# Mutating a minibinder against endoribonuclease YbeY

The starting design is a helical, 91-residue minibinder modelled against endoribonuclease YbeY from Planctomycetota.

Target sequence: MNEFSIDIADRQTCLVLDEPRLREAVVRVLTEERVHAANISLALVDDAEIHRVNREFLGHDYPTDVISFRLDENGGQKSEVRSQKSEAGGHQAVEPPNDSSFLPPSSFLLHPSLEGELIVSTETALREAAAHGWSPQDEVMLYLVHGLLHLCGYDDLTDEARPAMRVRERDILAGWQLIPTGLEA

Starting binder sequence: MSNYTAMEKLEMMAEFLELKQQLRETPEYKKLFQENALLIMAPKRLIFQAFGAAKKPGGKKKAEKVFAENPEGWEQFEKTLAILREIAASQ

Predicted starting complex, target first:
């Protein structure tokens, strides 16, 4: 029924991760968000590697907790999820589609719903988990859910959009009995 | 030195996405992803930029500009595509 292809690469050493749990989370979030077809790549990395990705590919000289990439006709590129950076040099106004004289190849139509990549820092999760009263592995689940919701079109860059995304994050995590405490700041 | 037109580059990027989908369950692809996930993941950023530019008014010139501004990204993409083509040929 659903056509999900999920690749996970564990490239870090600071946490012991449960890859079946991560796969289940991807499937569950996408299913609950009514995604029927998706290709998801997830890399679990340390701060040094995610900092390198931020610097080399996004022009940001700092590590972050999660990076998500999606080709999105309506939302532009989402390059950072938990950064509170308000100076977004990557914001681009979405212009009307071009006329039919120059169209992307039909392969653009071969991705009818979701093509996404997530890069998650487990060292960040190790440092931040205590603020939520749960394990570093649970913090990784938060980053994964957060990144997946961005891939599904949620946004937390504005005060108007953020509450809906946070409510959805909490609802999904509550399905695993993951109820964060002490963290709304 | 690449002599591909912008449309040819976009077609090669479409091929990359198709090969990734076709190959992702093969042992060779899974090994490549485990050993160097970012080699596979990084080219998609240029793909997203190029496809996004191509969809805008004046898309041919906008896509050409994306490629002209990212020669190292294109070179990296070409190397990764060659690897996927080799995996496909070995099937």
């Amino acid at each position: 029924m659903n056509e999900f292809s999920i690749d996970i690469a564990d490239r870090q050493t600071c946490l012991v991760l449960d890859e079946p749990r991560l796969r289940e989370a991807v499937v569950r979030v996408l299913t609950e968000e009514r995604v029927h077809a998706a290709n998801i790549s997830l890399a679990l990395v340390d701060d040094a590697e995610i900092h390198r990705v931020n610097r080399e590919f996004l022009g940001h000289d700092y590590p972050t907790d999660v990076i998500s990439f999606r080709l999105d006709e309506n939302g532009g590129q989402k390059s950072e999820v938990r950064s509170q950076k308000s100076e977004a040099g990557g914001h681009q106004a979405v212009e009307p589609p071009n006329d039919s004289s120059f169209l992307p190849p039909s392969s653009f139509l071969l991705h009818p719903s979701l093509e996404g990549e997530l890069i998650v820092s487990t060292e960040t999760a190790l440092r931040e988990a205590a603020a939520h009263g749960w394990s570093p592995q649970d913090e990784v689940m938060l980053y994964l859910v957060h990144g997946l919701l961005h891939l599904c079109g949620y946004d937390d860059l504005t005060d108007e959009a953020r509450p809906a995304m946070r409510v959805r994050e909490r609802d999904i995590l509550a399905g695993w009995q993951l109820i964060p405490t002490g963290l709304e700041a | 030195m690449s002599n591909y037109t912008a449309m040819e580059k976009l077609e090669m990027m479409a091929e990359f996405l198709e090969l990734k989908q076709q190959l992702r369950e093969t042992p060779e692809y899974k090994k490549l992803f485990q050993e160097n996930a970012l080699l596979i993941m990084a080219p998609k950023r240029l793909i997203f930029q190029a496809f996004g530019a191509a969809k805008k008014p004046g898309g041919k010139k906008k896509a050409e500009k994306v490629f002209a501004e990212n020669p190292e990204g294109w070179e990296q993409f070409e190397k990764t595509l060659a690897i996927l083509r080799e995996i496909a040929a070995s099937q």

The binder's helix 2 supplies most of the interface, lying across the target's strands and reaching target F57, L71 and F108. Helix 1 adds polar contacts with the strands and, with helix 3, touches the loop around target F102. All structures and effects on binding here come from computational prediction, not measurement.

Each variant is made from the current lead, initially the starting design. Residues are the binder's unless marked as the target's.

1. E35, in helix 2, hydrogen-bonds through its backbone to target R11. Rate E35A for predicted binding: helps, hurts, or neutral?

Prediction: Neutral, so the lead stays. Alanine keeps the backbone bond, which suggests that the glutamate side chain contributes little.

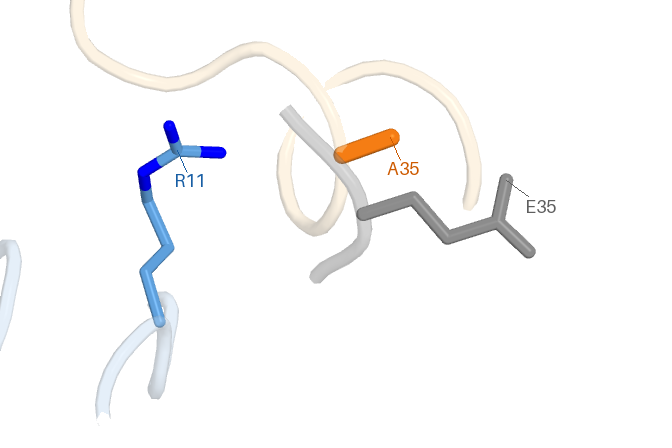
E35A beside target R11, with the old side chain gray, the new one orange and target residues blue. Dashes in these pictures mark polar contacts in a single prediction; some don't hold up in repeat predictions, and the text doesn't count them.

2. R24, in helix 1, hydrogen-bonds to target S5 and forms a salt bridge with target D7, while I40 grazes target E117. Is modelled binding increased, decreased, or unchanged by R24Q/I40F?

Prediction: Unchanged, and neither mutation is kept. Q24 only brushes target S5, and F40 has no lasting contact. New contacts from Q34 and R45 may offset the lost bonds.

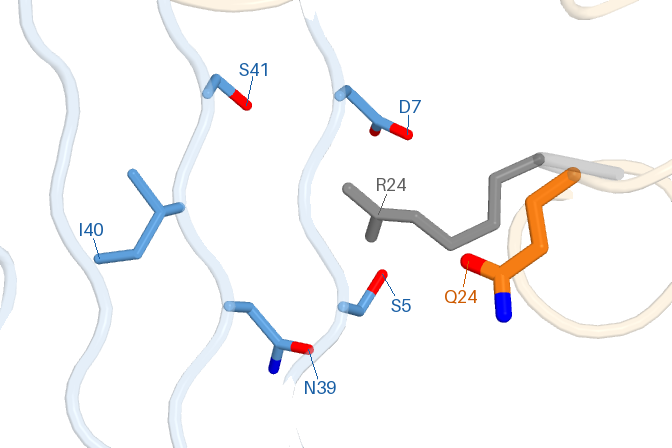
R24Q with target S5, D7 and N39.

3. L38, in helix 2, rests against target E49, V53 and I119. Does L38I leave predicted binding better or worse than the current lead's?

Prediction: Neither; it looks about equal, and leucine stays. Isoleucine still meets target V53 and I119, so this hydrophobic patch seems to accept either shape.

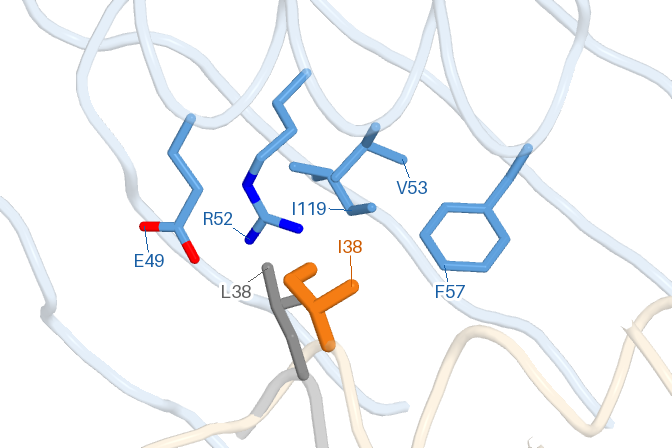
L38I with target E49, V53 and I119.

4. K20 bonds with target S41 and E115, while Q34, E35 and R45 hydrogen-bond to target I8, R11 and F57, respectively. Is K20R/Q34M/E35I/R45E expected to increase affinity?

Prediction: No; a decrease is expected, and the set is dropped. The binder cannot be placed reliably, so its new contacts are unknown. Reversing the charge of R45 near target E117 is a possible cause, but no mutation is isolated.

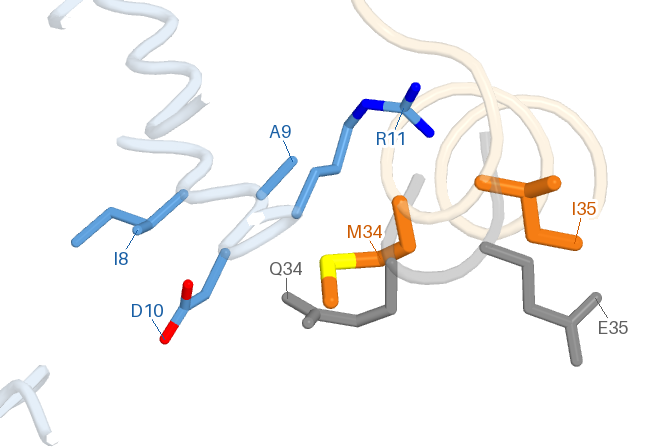
Q34M/E35I with target I8, A9, D10 and R11.

5. K20 pairs with target E115, and K55 pairs with target E73 while lying against target P104 and F108. P57 touches target P96, and K60 touches target F102. For K20S/K55M/P57G/K60R, in which direction does computed binding move, if any?

Prediction: Upward: modelled binding improves, and this becomes the current lead. In a shifted pose, S20 has no lasting contact, G57 skims target P96 and P97, and R60 forms a salt bridge with target D99. M55 settles against target P104, F108 and L109, a nonpolar patch that plausibly suits methionine better than lysine, though the credit belongs to the whole set.

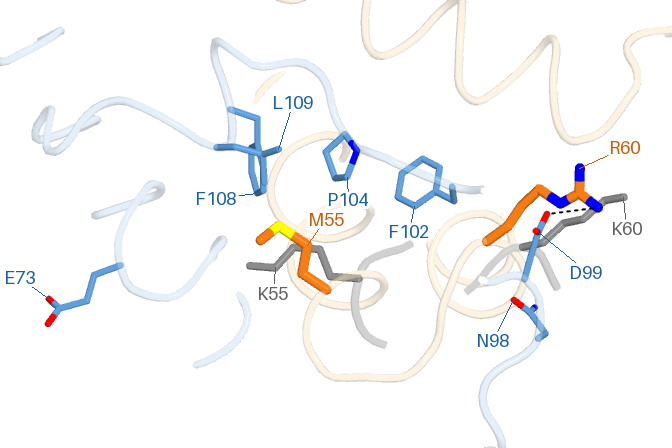
K55M/K60R with target E73, D99, F102, P104, F108 and L109.

6. L10 leans on target F102, and F51 nestles among target F102, P104, P105 and F108. Would you rate L10R/F51I as positive, negative, or null for predicted affinity?

Prediction: Negative, most likely; the lead stands. The pose moves, R10 hydrogen-bonds to the backbone of target S101, I51 meets target L103 and P104, and M55 loses target F108. The missing aromatic ring, the added charge or both may fit this nonpolar loop poorly.

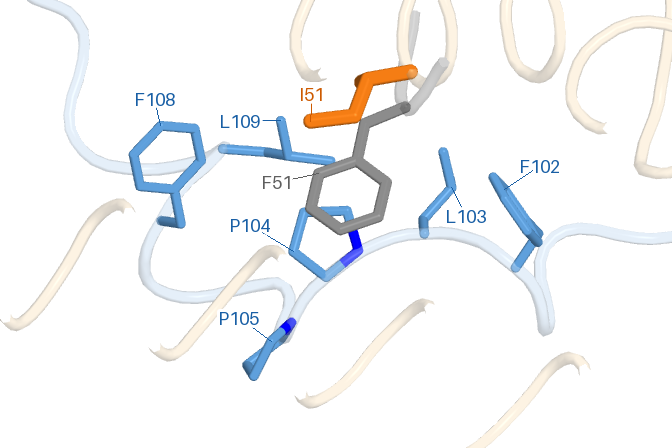
F51I with target F102, L103, P104, P105 and F108.

7. R24 pairs with target D7, and G58 grazes target N98. R45 lies along target F57, F69 and L71 and pairs with target E117, while F48 contacts target L71, D72, F108 and E115. Does R24H/R45A/F48A/G58A help or hurt modelled binding, or is it neutral?

Prediction: It hurts greatly and is discarded. No dependable pose emerges. Removing two large side chains from the middle of the interface is a likely cause, although neither change is tested alone.

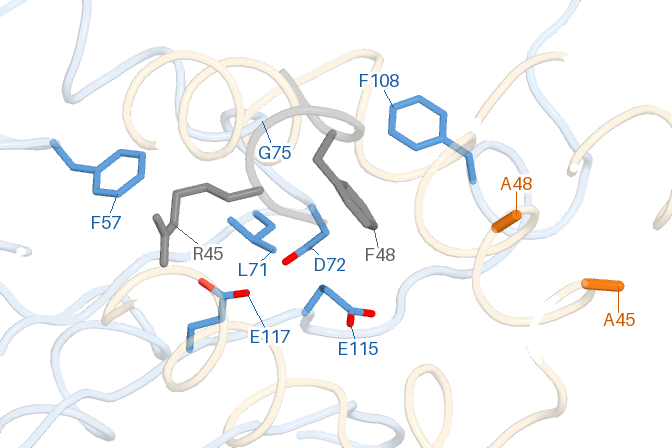
R45A/F48A, laid onto the earlier design's pose, with target F57, L71, F108 and E117.

8. M7 brushes target S101, and G73, in helix 4, has no regular partner on the target. How would you classify predicted binding after M7Q/G73L: increased, decreased, or unchanged?

Prediction: Increased, and both mutations join the lead. Q7 makes no stable contact, L73 just reaches target F57, and R60 loses its salt bridge. These contacts hardly explain the gain; replacing glycine might steady helix 4.

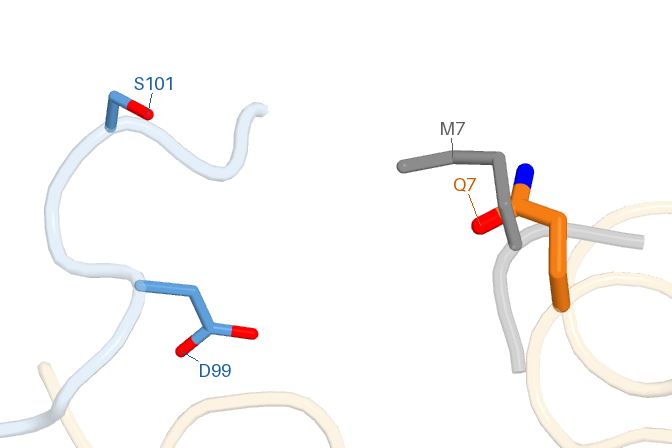
M7Q with target D99 and S101.

9. S20, in helix 1, holds no lasting contact with the target. Does S20R leave computed binding better or worse than the current lead's?

Prediction: Far worse, so serine stays. R20 gains salt bridges with target D7 and E115, but Q21 loses its hydrogen bond to target N39. Arginine may compete with R24 and K44 for those acidic partners, though the size of the drop is unexplained.

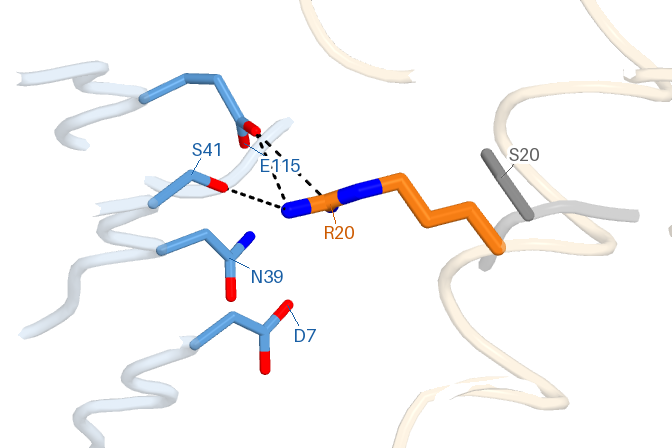
S20R with target D7, N39, S41 and E115.

10. R24 now hydrogen-bonds to target S5, touches target N39 and forms a salt bridge with target D7. Is R24H expected to increase affinity?

Prediction: No; a decrease is expected, and arginine remains. Histidine hydrogen-bonds to target S5 and D7 but lacks the salt bridge. That loss may matter in this lead, although R24Q/I40F tolerates it in the starting design.

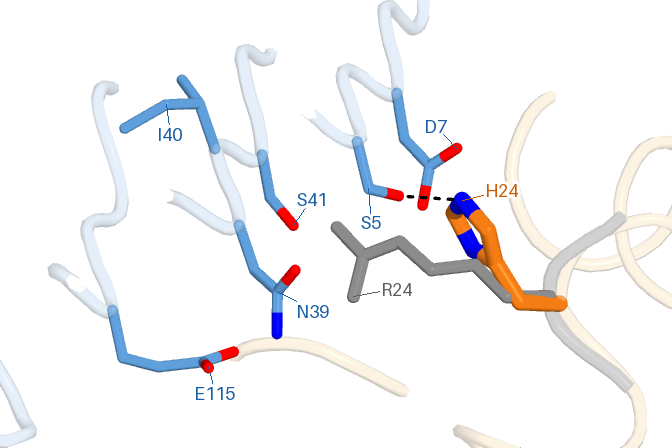
R24H with target S5, D7 and N39.

11. K44, in helix 2, lies against target L71 and forms a salt bridge with target E115. For K44A, what is the direction of any predicted change in binding?

Prediction: Downward: modelled binding deteriorates sharply, and lysine is retained. Alanine still touches target L71, but the salt bridge disappears and the pose shifts. A long, positive side chain probably helps position helix 2 beside this acidic strand.

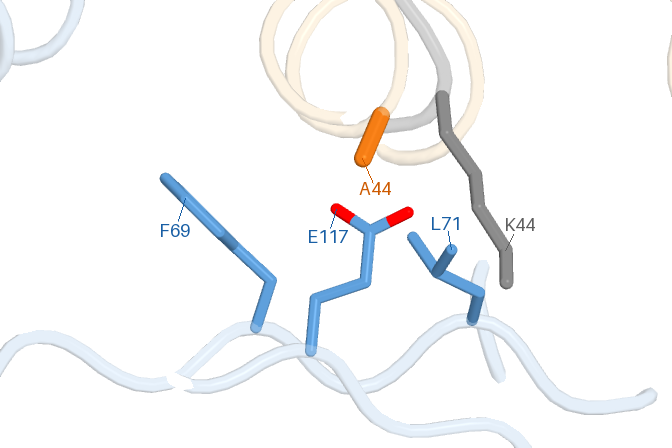
K44A, with the old binder laid onto the new pose, beside target F69, L71 and E117.

12. L39 sits in helix 2 without consistently touching the target. Is L39K positive, negative, or null for predicted affinity?

Prediction: Positive, most likely, and it becomes the current lead. Lysine finds no regular partner either, so the contacts do not explain the improvement.

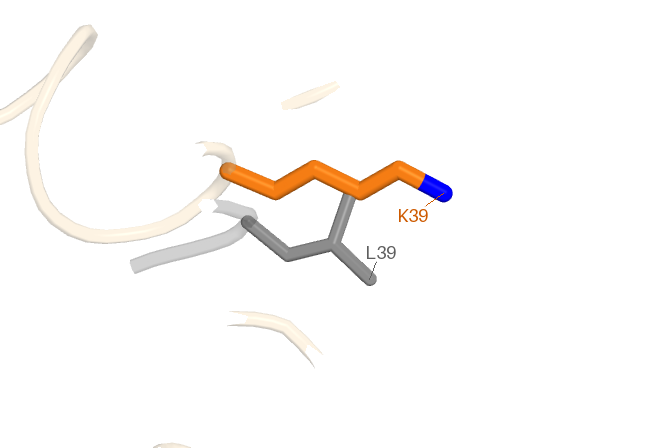
L39K, with no target residue close enough to draw.

13. L10 and L17 touch target F102 and F108, respectively. L38 meets target E49 and I119, and M41 covers target S41, A43, E117 and I119. Rate L10M/L17S/L38M/M41P for computed binding: helps, hurts, or neutral?

Prediction: Hurts badly, leaving the lead as it is. The binder's placement becomes uncertain. Proline could distort helix 2 where it crosses the strands, and serine gives up hydrophobic bulk, but the effects cannot be separated.

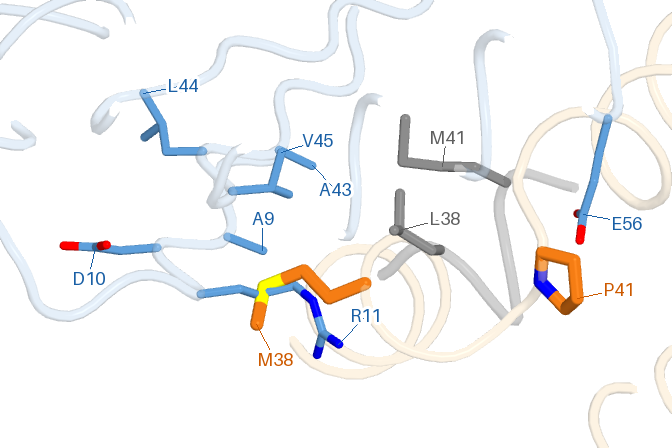
L38M/M41P, laid onto the earlier design's pose, with target A9, R11, A43 and V45.

14. A14 touches target P105 and hydrogen-bonds through its backbone to target S107. E25 and N36 graze target S5 and R11, respectively, and L73 rests on target F57. Is predicted binding increased, decreased, or unchanged with A14I/E25Q/N36F/L73R?

Prediction: Decreased by a wide margin, so none is kept. I14 still meets target P105 but loses the backbone bond, Q25 and F36 remain peripheral, and R73 leaves target F57 to skim target E56. Crowding at position 14 or lost hydrophobic contact at 73 could contribute.

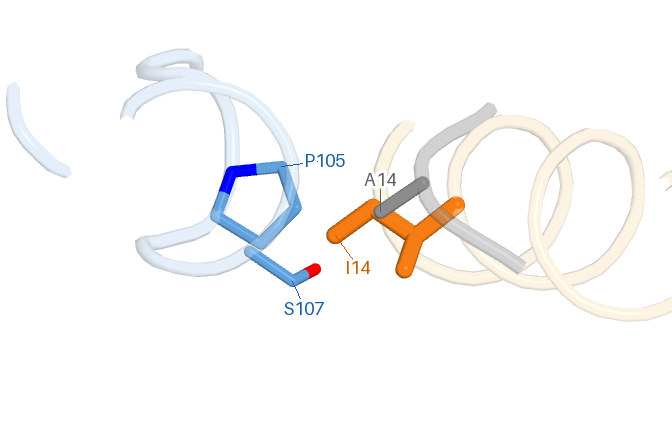
A14I with target P105 and S107.

15. R24 touches target S5 and N39 and pairs with target D7, while P43, in helix 2, has no persistent target contact. Does R24H/P43H leave modelled binding better or worse than the current lead's?

Prediction: Neither; it looks about equal, and the lead stays. H24 hydrogen-bonds to target S5 and D7, H43 finds no steady partner, and K44 loses its salt bridge. Since R24H alone fares worse in an earlier lead, P43H or the intervening L39K may compensate, perhaps through the new contacts of Q7 with target F102 and L103.

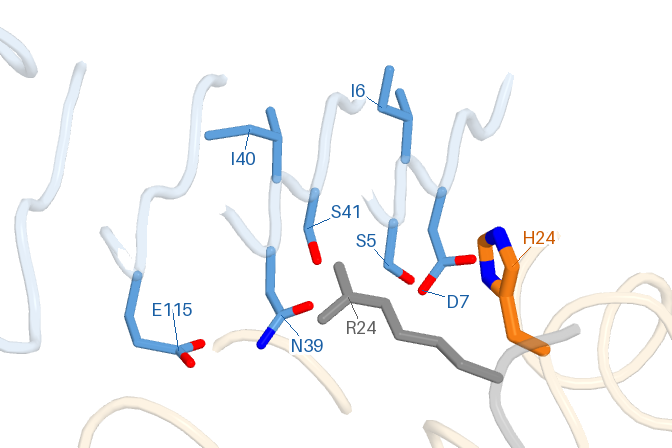
R24H with target S5, I6 and D7.

The best design overall is variant 12, which carries M7Q/K20S/L39K/K55M/P57G/K60R/G73L. It is predicted to bind far better than the starting design, with a confidently modelled interface.

Final binder sequence: MSNYTAQEKLEMMAEFLELSQQLRETPEYKKLFQENALKIMAPKRLIFQAFGAAMKGGGRKKAEKVFAENPELWEQFEKTLAILREIAASQ

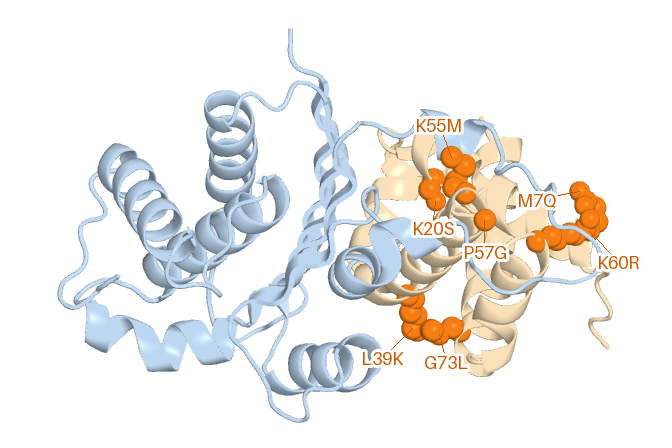
The final complex, with the target pale blue, the binder pale orange and side chains that differ from the start as orange spheres.

Against this target, the predictions favor an interface carried by helix 2. Aliphatic side chains at binder positions 38 and 41, together with F33, cover the strands. Aromatic F48 and F51 and nonpolar M55 meet the region around target F108, supported by L10, L17 and a small A14, while L73 rests on target F57. Positive side chains at binder positions 24, 44 and 45 pair with target D7, E115 and E117, respectively. Single mutations support R24 and especially K44, although their salt bridges are not needed in every variant; most other preferences rest on contacts and grouped mutations.

The predictions also favor lysine over leucine at binder position 39 and serine over arginine at 20, so extra salt bridges are no guarantee of improvement. They argue against alanine at 44 and, less directly, against trimming R45, F48 or F51, reversing the charge at 45, putting proline at 41, or placing charges at the hydrophobic positions 10 and 73.